# Editing a minibinder against a Vibrio SMI1/KNR4 protein

The target is an SMI1/KNR4 family protein from Vibrio rotiferianus, possibly a single domain of it.

Target sequence: MTIIYSLGTTDPEVSRIKSLFGDGICKDYLEFMKEKNGLFLYRDSFCEIPFDQVDDKFISFLGLYGISPENECLDIEVVNGKFSDEIEFIEKPVIIGSDPGGNFFILSSSSDDGNVYYWDRAHIHFDRNYDFSEVNEEGNVYILANSFNEFLSLIEKNIEGNKEIKTMPLSML

Starting design: MRKSKQYQLRKMKNYISRVVKQSSELVQEFIKMLKEFYDKAKSTDDEEELLDMYWEIVKLFLKVMVDNK

Backbone model:
């Protein structure tokens, strides 16, 4: 079992996301949430996106959160409710997913900003002796892509290991 | 594949050490499962068992991350 998309969602739930996060969030992402409602790389699937701006020369990807999954750790509203207040460096931030190290992929719901950001919140791309007693330091936020669909293409292009696709509730995670 | 999973587990451990500074039952369980994974990885070639353990560790990590906040 490898690449997991969820079962999609409904127009009322998509409208709820727009109400919570703002009407400026990109349409590409809303279409993804409607049709798929989340994505996770399971067990023997992994994704390493080439990225020259970090010391490892790649970043990892684990998954994209969904609307109202049974497992609250995969719920976009829960994650944003707990962590979005830490993001003062992006206007109207929406945390959409994570790597396996507790770092986030972020959209802005500002209508002028279609970028996908990576926030190395745990500072995993610095020296192992890095002092991380403070979070939100400048310089550990990167632009990965200029649109959500570009980001999704980067993920799909760089999935390795098992590439079988399954569609099932995220609660199975 | 095994190398990529071990890299990912190291990053999760670093998150716990660097960001989650309080010990809890969930954090202690995560550390225990991580140790069990590394001990098993030294002694077995059973890839499916290691993948099952890896995924249980990922699920526990996500819960530690959310509950710690």
């Amino acid at each position: 079992m490898t690449i997991i998309y969820s079962l999609g969602t409904t127009d009322p739930e998509v409208s709820r996301i727009k109400s919570l996060f703002g009407d400026g969030i990109c349409k590409d992402y809303l279409e993804f949430m409607k049709e798929k409602n989340g994505l996770f790389l399971y067990r023997d699937s992994f994704c390493e996106i080439p990225f020259d701006q970090v010391d490892d020369k790649f970043i990892s990807f684990l998954g994209l959160y969904g609307i109202s999954p049974e497992n609250e750790c995969l719920d976009i509203e829960v994650v944003n409710g707990k962590f979005s207040d830490e993001i003062e460096f992006i206007e109207k931030p929406v945390i959409i997913g994570s790597d396996p190290g507790g770092n986030f992929f972020i959209l802005s719901s500002s209508s002028d900003d279609g970028n996908v950001y990576y926030w190395d919140r745990a500072h995993i791309h610095f020296d192992r002796n890095y002092d991380f007693s403070e979070v939100n330091e400048e310089g550990n936020v990167y632009i990965l892509a200029n649109s959500f669909n570009e980001f999704l293409s980067l993920i799909e292009k760089n999935i390795e290991g098992n590439k079988e696709i399954k569609t099932m509730p995220l609660s199975m995670l | 594949m095994r190398k990529s999973k071990q890299y990912q587990l190291r990053k999760m451990k670093n998150y716990i050490s660097r960001v989650v500074k309080q010990s809890s039952e969930l954090v202690q369980e995560f550390i225990k499962m991580l140790k069990e994974f590394y001990d098993k990885a030294k002694s077995t070639d059973d890839e499916e068992e290691l993948l099952d353990m890896y995924w249980e560790i990922v699920k526990l990590f996500l819960k530690v991350m959310v509950d710690n906040k």

The 69-residue binder meets the target mainly through its first and third helices. On helix 1, Met12 and Tyr15 lie along the target's Pro100–Gly102 loop, and Lys11 pairs with target Asp56. Helix 3 runs from target Arg43, past the same loop, to target Cys73 and Lys82.

All structures and changes in binding described here are computed, not measured. Each step edits the baseline, the best design so far, and its edits carry forward only if it becomes the new baseline.

## Step 1: M12F, L62A, M65G

The predicted verdict is a large loss. The variant cannot be placed reliably on the target. Gly65 has no side chain to replace the methionine against target Gly102 and Phe104, and glycine tends to weaken helices. Either effect could matter, as could the other edits.

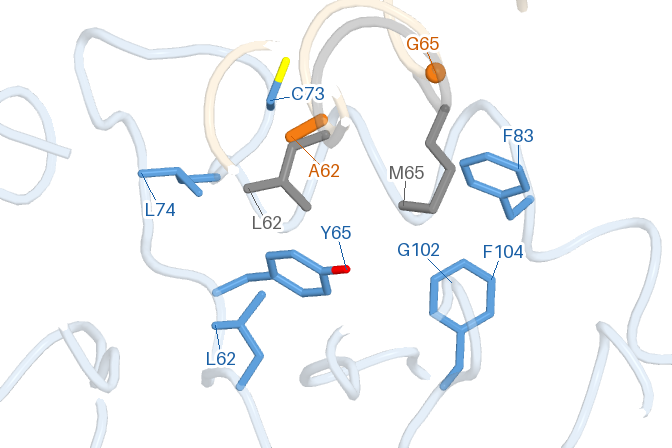
M65G and L62A are laid onto the earlier pose near target Cys73, Gly102 and Phe104, with old side chains gray, new ones orange and target residues blue. In every panel, a dashed line is a polar contact in that particular model; the text follows the consensus of the predictions, so the two can differ.

## Step 2: L51F, F61L

With these edits, binding is likely to be poorer. No dependable pose emerges. In the baseline, Leu51 rests against target Arg43 and Asp44, while Phe61 covers target Gly101 and Gly102. Glycines leave backbone exposed, which a flat ring may cover better than leucine.

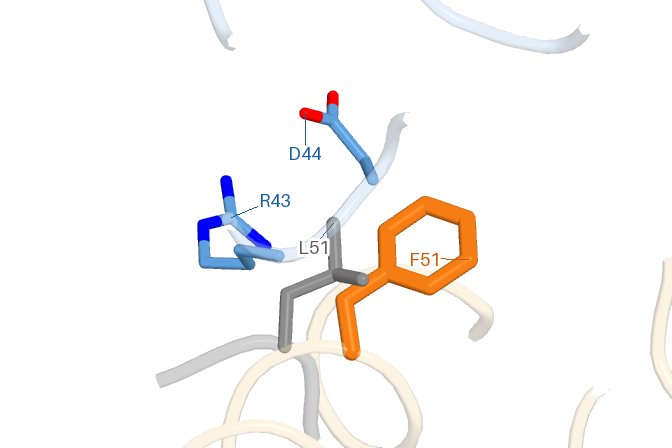
L51F is shown with target Arg43 and Asp44.

## Step 3: K11P, S17F, R18Y, L51Q

Relative to the baseline, these edits seem to leave predicted complex formation about unchanged. The binder repositions. Pro11 gives up lysine's salt bridge to target Asp56, but Phe17 reaches target Ala122 and Ile124, and Tyr18 hydrogen-bonds to target Gly102 and Arg121. Gains and losses may cancel.

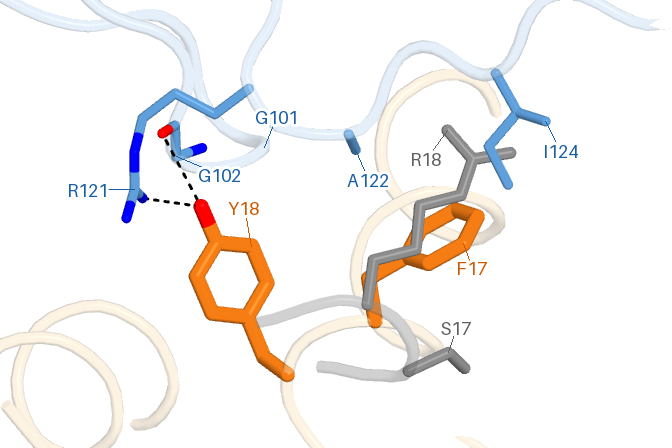
R18Y and S17F appear near target Gly102, Arg121, Ala122 and Ile124, with the old binder laid onto the new pose.

## Step 4: Q8I, R18K, L62K

The model expects binding to fall. Ile8 loses glutamine's contact with target Pro100, Lys18 trades target Phe132 for Ala122, and Lys62 meets target Leu74. The whole binder moves, so the cause is hard to locate.

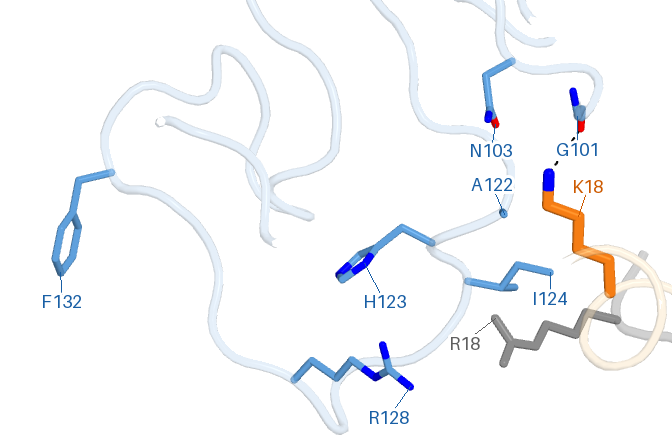
R18K is shown near target Ala122 and Phe132.

## Step 5: N14D, W55M

This variant is predicted to enhance affinity and becomes the baseline. Met55 keeps tryptophan's contacts with target Tyr42 and Arg43 but releases Leu173, while Asp14 only grazes target Ala122. Flexible methionine may fit more easily, though the contacts do not clearly explain the gain.

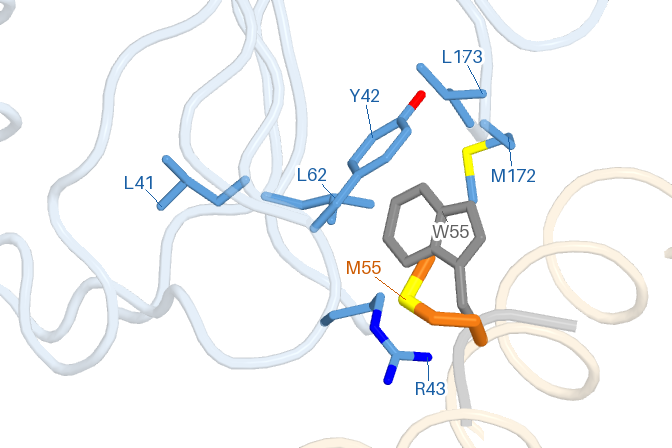
W55M is shown with target Tyr42, Arg43 and Leu173.

## Step 6: K59M, V66I

The computed verdict is roughly neutral. Met59 lies against target Phe40 and Leu173, where lysine met Met172. Ile66 adds target Val78 to valine's contacts with Cys73 and Lys82. The extra nonpolar contact brings no clear benefit, and neither edit is kept.

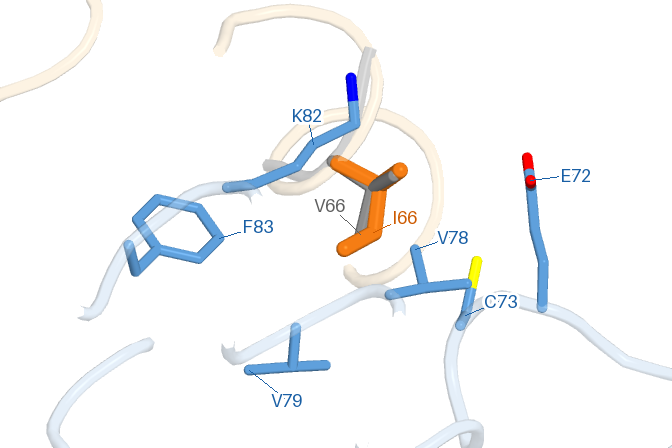
V66I is shown among target Cys73, Val78 and Lys82.

## Step 7: M12L, F61K, V66D

If these edits are made, binding is likely to be much poorer. The model finds no convincing placement. Lys61 replaces the ring over the target's glycines, and Asp66 brings a negative charge near target Glu72. Both are plausible costs, alongside any disturbance at target Pro100 from Leu12.

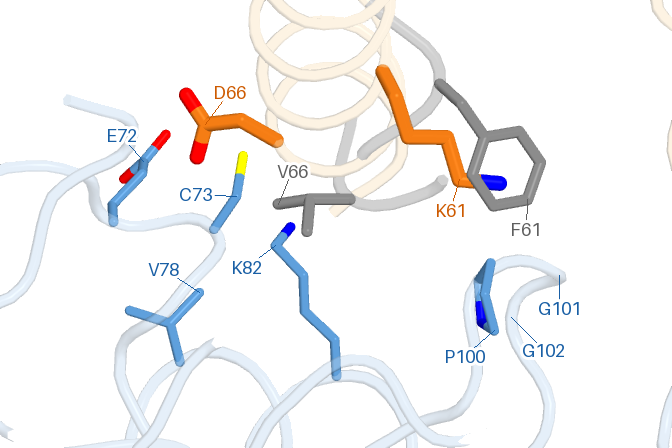
F61K and V66D are laid onto the earlier pose near target Glu72, Cys73, Gly101 and Gly102.

## Step 8: D14Y, R18F, K59R, V66Y

These edits seem to strongly disfavor the predicted complex. The binder's position becomes uncertain. Phe18 cannot make arginine's hydrogen bond to the backbone of target Ala122, and Tyr66 may be too bulky beside target Cys73 and Lys82.

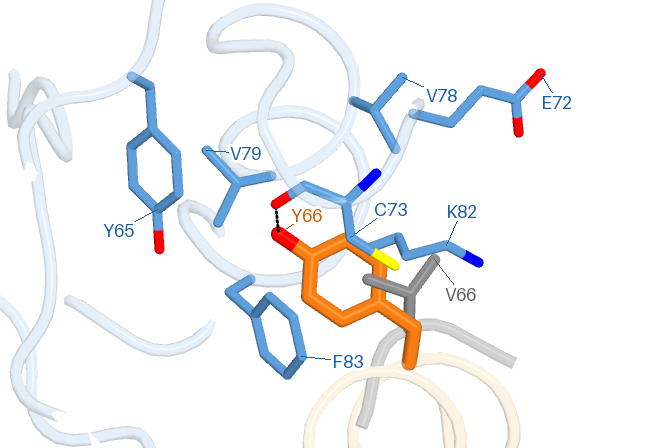
V66Y is shown near target Cys73, Val78 and Lys82.

## Step 9: S4T, E48W, F61V

The model expects binding to fall sharply. It offers no trustworthy pose. Trp48 cannot form the salt bridge to target Arg43, and Val61 offers little cover for the target's glycines. Every replacement of Phe61 so far accompanies an uncertain pose, though always with other edits.

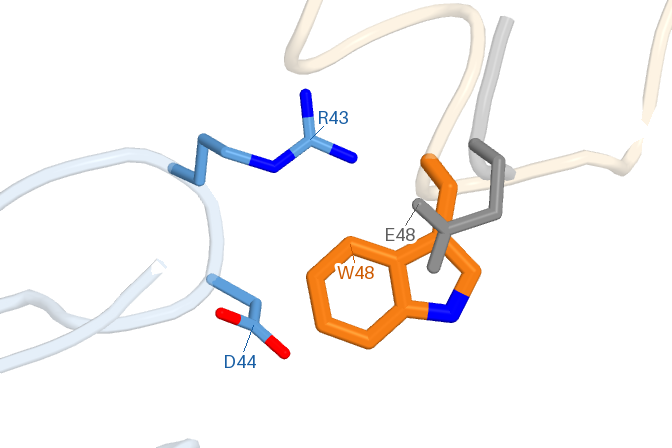
E48W is laid onto the earlier pose beside target Arg43 and Asp44.

## Step 10: M1F, R18E

This pair is predicted to reduce affinity. Phe1 gains a contact with target Asp44. Glu18, however, only brushes target Ile124, whereas arginine lay against His125 and bonded to the Ala122 backbone. A carboxylate cannot donate a hydrogen bond to a backbone carbonyl, which may contribute.

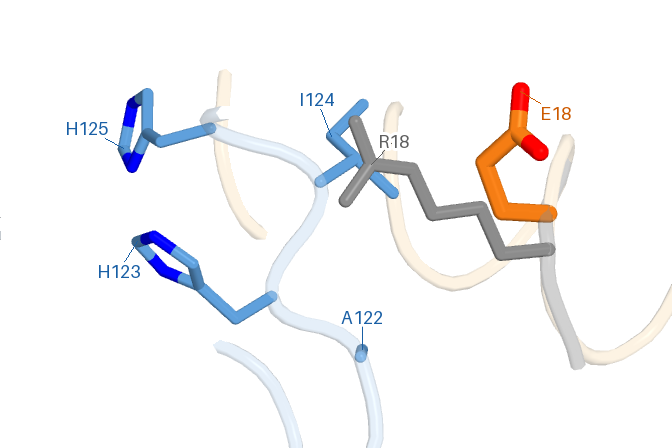
R18E is shown near target Ala122, Ile124 and His125.

## Step 11: K21P, L62F, M65Q

The predicted verdict is a loss. Phe62 reaches a nonpolar patch including target Phe40 and Leu74, but Gln65 retains only target Phe83, losing methionine's contacts with Gly102 and Phe104. An amide probably suits this aromatic site less well. Pro21, like the lysine before it, makes no lasting contact.

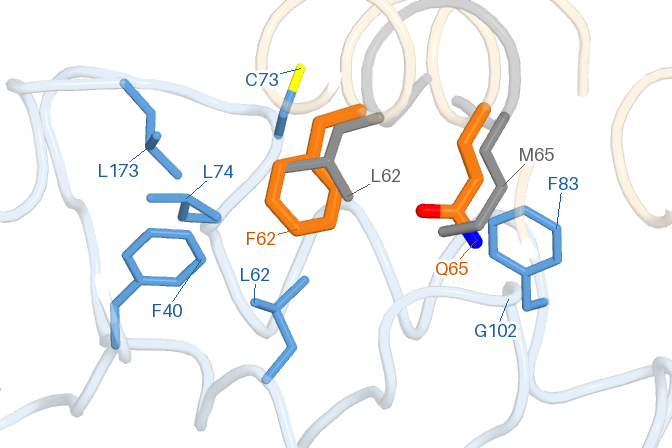
L62F and M65Q are shown with target Phe40, Leu74, Phe83 and Gly102.

## Step 12: K5Q, S17D, E48D, K59M

With these edits, binding is likely to be better, and the variant becomes the baseline. The binder settles differently. Asp48 keeps the salt bridge to target Arg43 and adds a backbone hydrogen bond, while Met59 meets target Phe40 and Leu74. Gln5 drops lysine's bonds to target Arg43 and Ser45, and Asp17 stays clear. Since K59M also appears in the neutral step 6, it cannot simply take the credit.

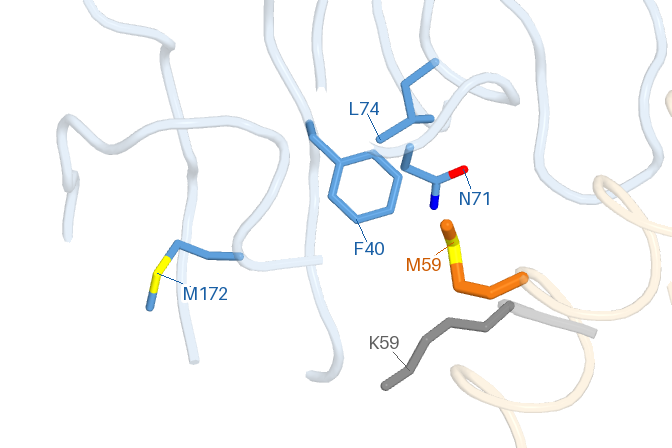
K59M is shown near target Phe40, Leu74 and Met172.

## Step 13: V19Y, A41I, L62Q

These edits seem to favor the predicted complex, and all carry into the new baseline. Tyr19 hydrogen-bonds to the backbone of target Arg121, where valine had no lasting contact. Gln62 keeps leucine's contact with target Cys73, meets the target's own Leu62 and bonds to the Pro100 backbone. Ile41 stays off the interface. Satisfying exposed backbone groups is a plausible source of the gain.

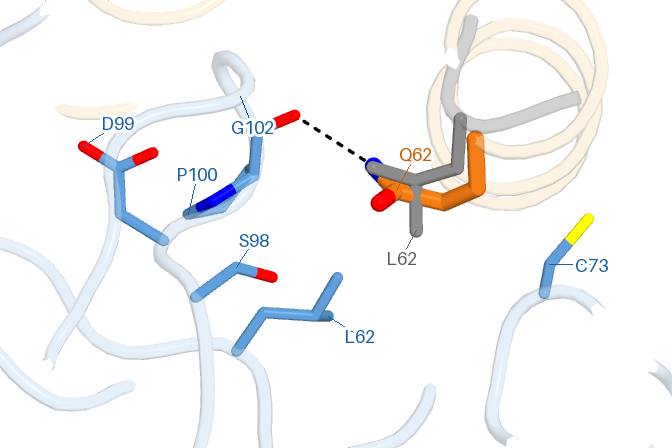
L62Q is shown with target Leu62, Cys73 and Pro100.

## Step 14: M12Q, V20I

The model expects binding to fall. Gln12 swaps methionine's nonpolar contact with target Pro100 for a hydrogen bond to its backbone, while position 20 remains uninvolved. The binder's Ser4, Lys11 and Leu51 also lose contacts. The new bond apparently does not compensate.

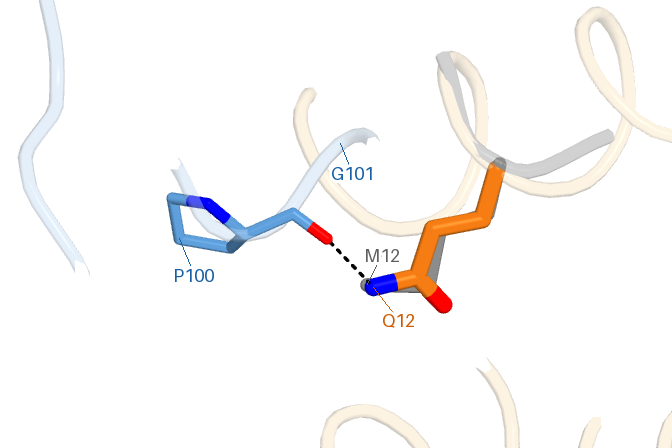
M12Q is shown beside target Pro100 and Gly101.

## Step 15: R2G, S4Y, L51M, V66K

This variant is predicted to reduce affinity. Gly2 forfeits arginine's salt bridges to target Glu48 and Glu160, Tyr4 loses serine's hydrogen bond to target Glu48, and Met51 releases target Phe46. Lys66 pairs with target Glu72 but leaves Lys82. The binder also shifts, so one new salt bridge comes amid many losses.

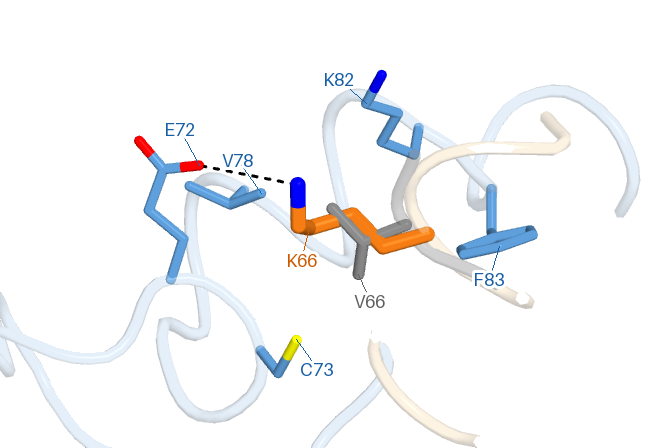
V66K is shown with target Glu72, Cys73, Val78 and Lys82.

## Step 16: M12Q, Q62R

The computed verdict is a loss. Arg62 keeps glutamine's contacts and adds a bond to the backbone of target Asp99, while Gln12 again bonds to target Pro100. The contacts lost elsewhere match step 14, which casts suspicion on the shared M12Q.

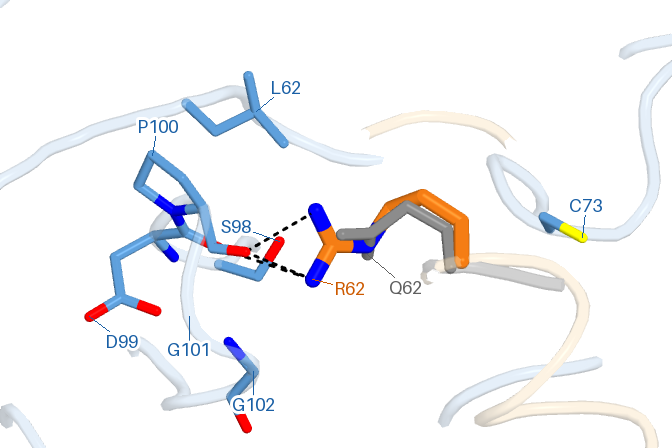
Q62R is shown with target Leu62, Cys73, Asp99 and Pro100.

## Step 17: E49I, V66I

If these edits are made, binding is likely to be comparable. Ile66 keeps valine's contacts and adds target Glu72 and Val78, while position 49 stays off the interface. As in step 6, isoleucine seems tolerated without being an advantage, and the baseline stands.

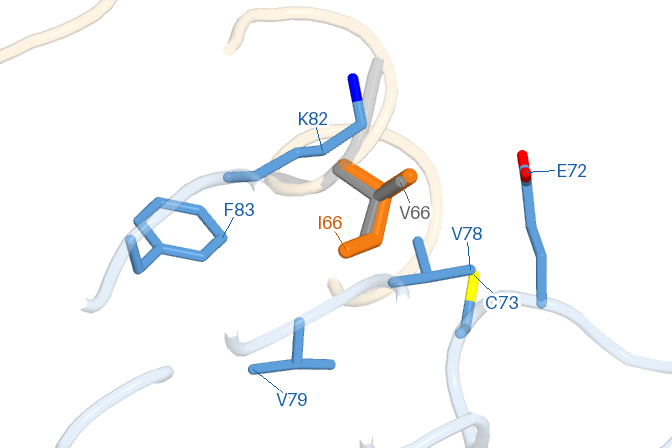
V66I is shown among target Glu72, Cys73, Val78 and Lys82.

## The final design

The best design comes from step 13 and carries K5Q, N14D, S17D, V19Y, A41I, E48D, W55M, K59M and L62Q. It is predicted to bind far better than the start, with a confidently modelled interface.

Final sequence: MRKSQQYQLRKMKDYIDRYVKQSSELVQEFIKMLKEFYDKIKSTDDEDELLDMYMEIVMLFQKVMVDNK

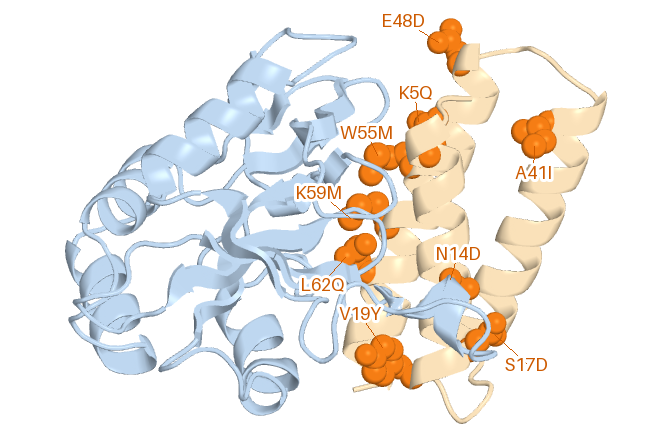
The final complex shows the target in pale blue and the binder in pale orange, with side chains that differ from the start as orange spheres.

## What this target wants

Every step combines edits, so preferences at single positions are inferences. At the center, the predictions favor nonpolar cover of the target's Pro100–Gly102 loop: Met12 against the proline, aromatic Phe61 over Gly101, and Met65 reaching target Phe83 and Phe104. Along helix 3, they favor leucine at 51, methionines at 55 and 59 near target Phe40, and valine or isoleucine at 66.

Around this core, they favor hydrogen-bond donors that reach target backbone: Gln62 to Pro100, and Arg18 and Tyr19 to Arg121. Complementary charges complete the modelled interface, with Asp48 and Asp52 at target Arg43, Asp14 at target Arg128, and Arg2, Lys11 and Lys69 facing target acids.

The predictions argue against replacing Phe61, Met12 or Met65, placing an acid at 18, or putting a charged or aromatic side chain at 66. An added hydrogen bond or salt bridge does not reliably improve predicted binding when existing contacts are lost along the way.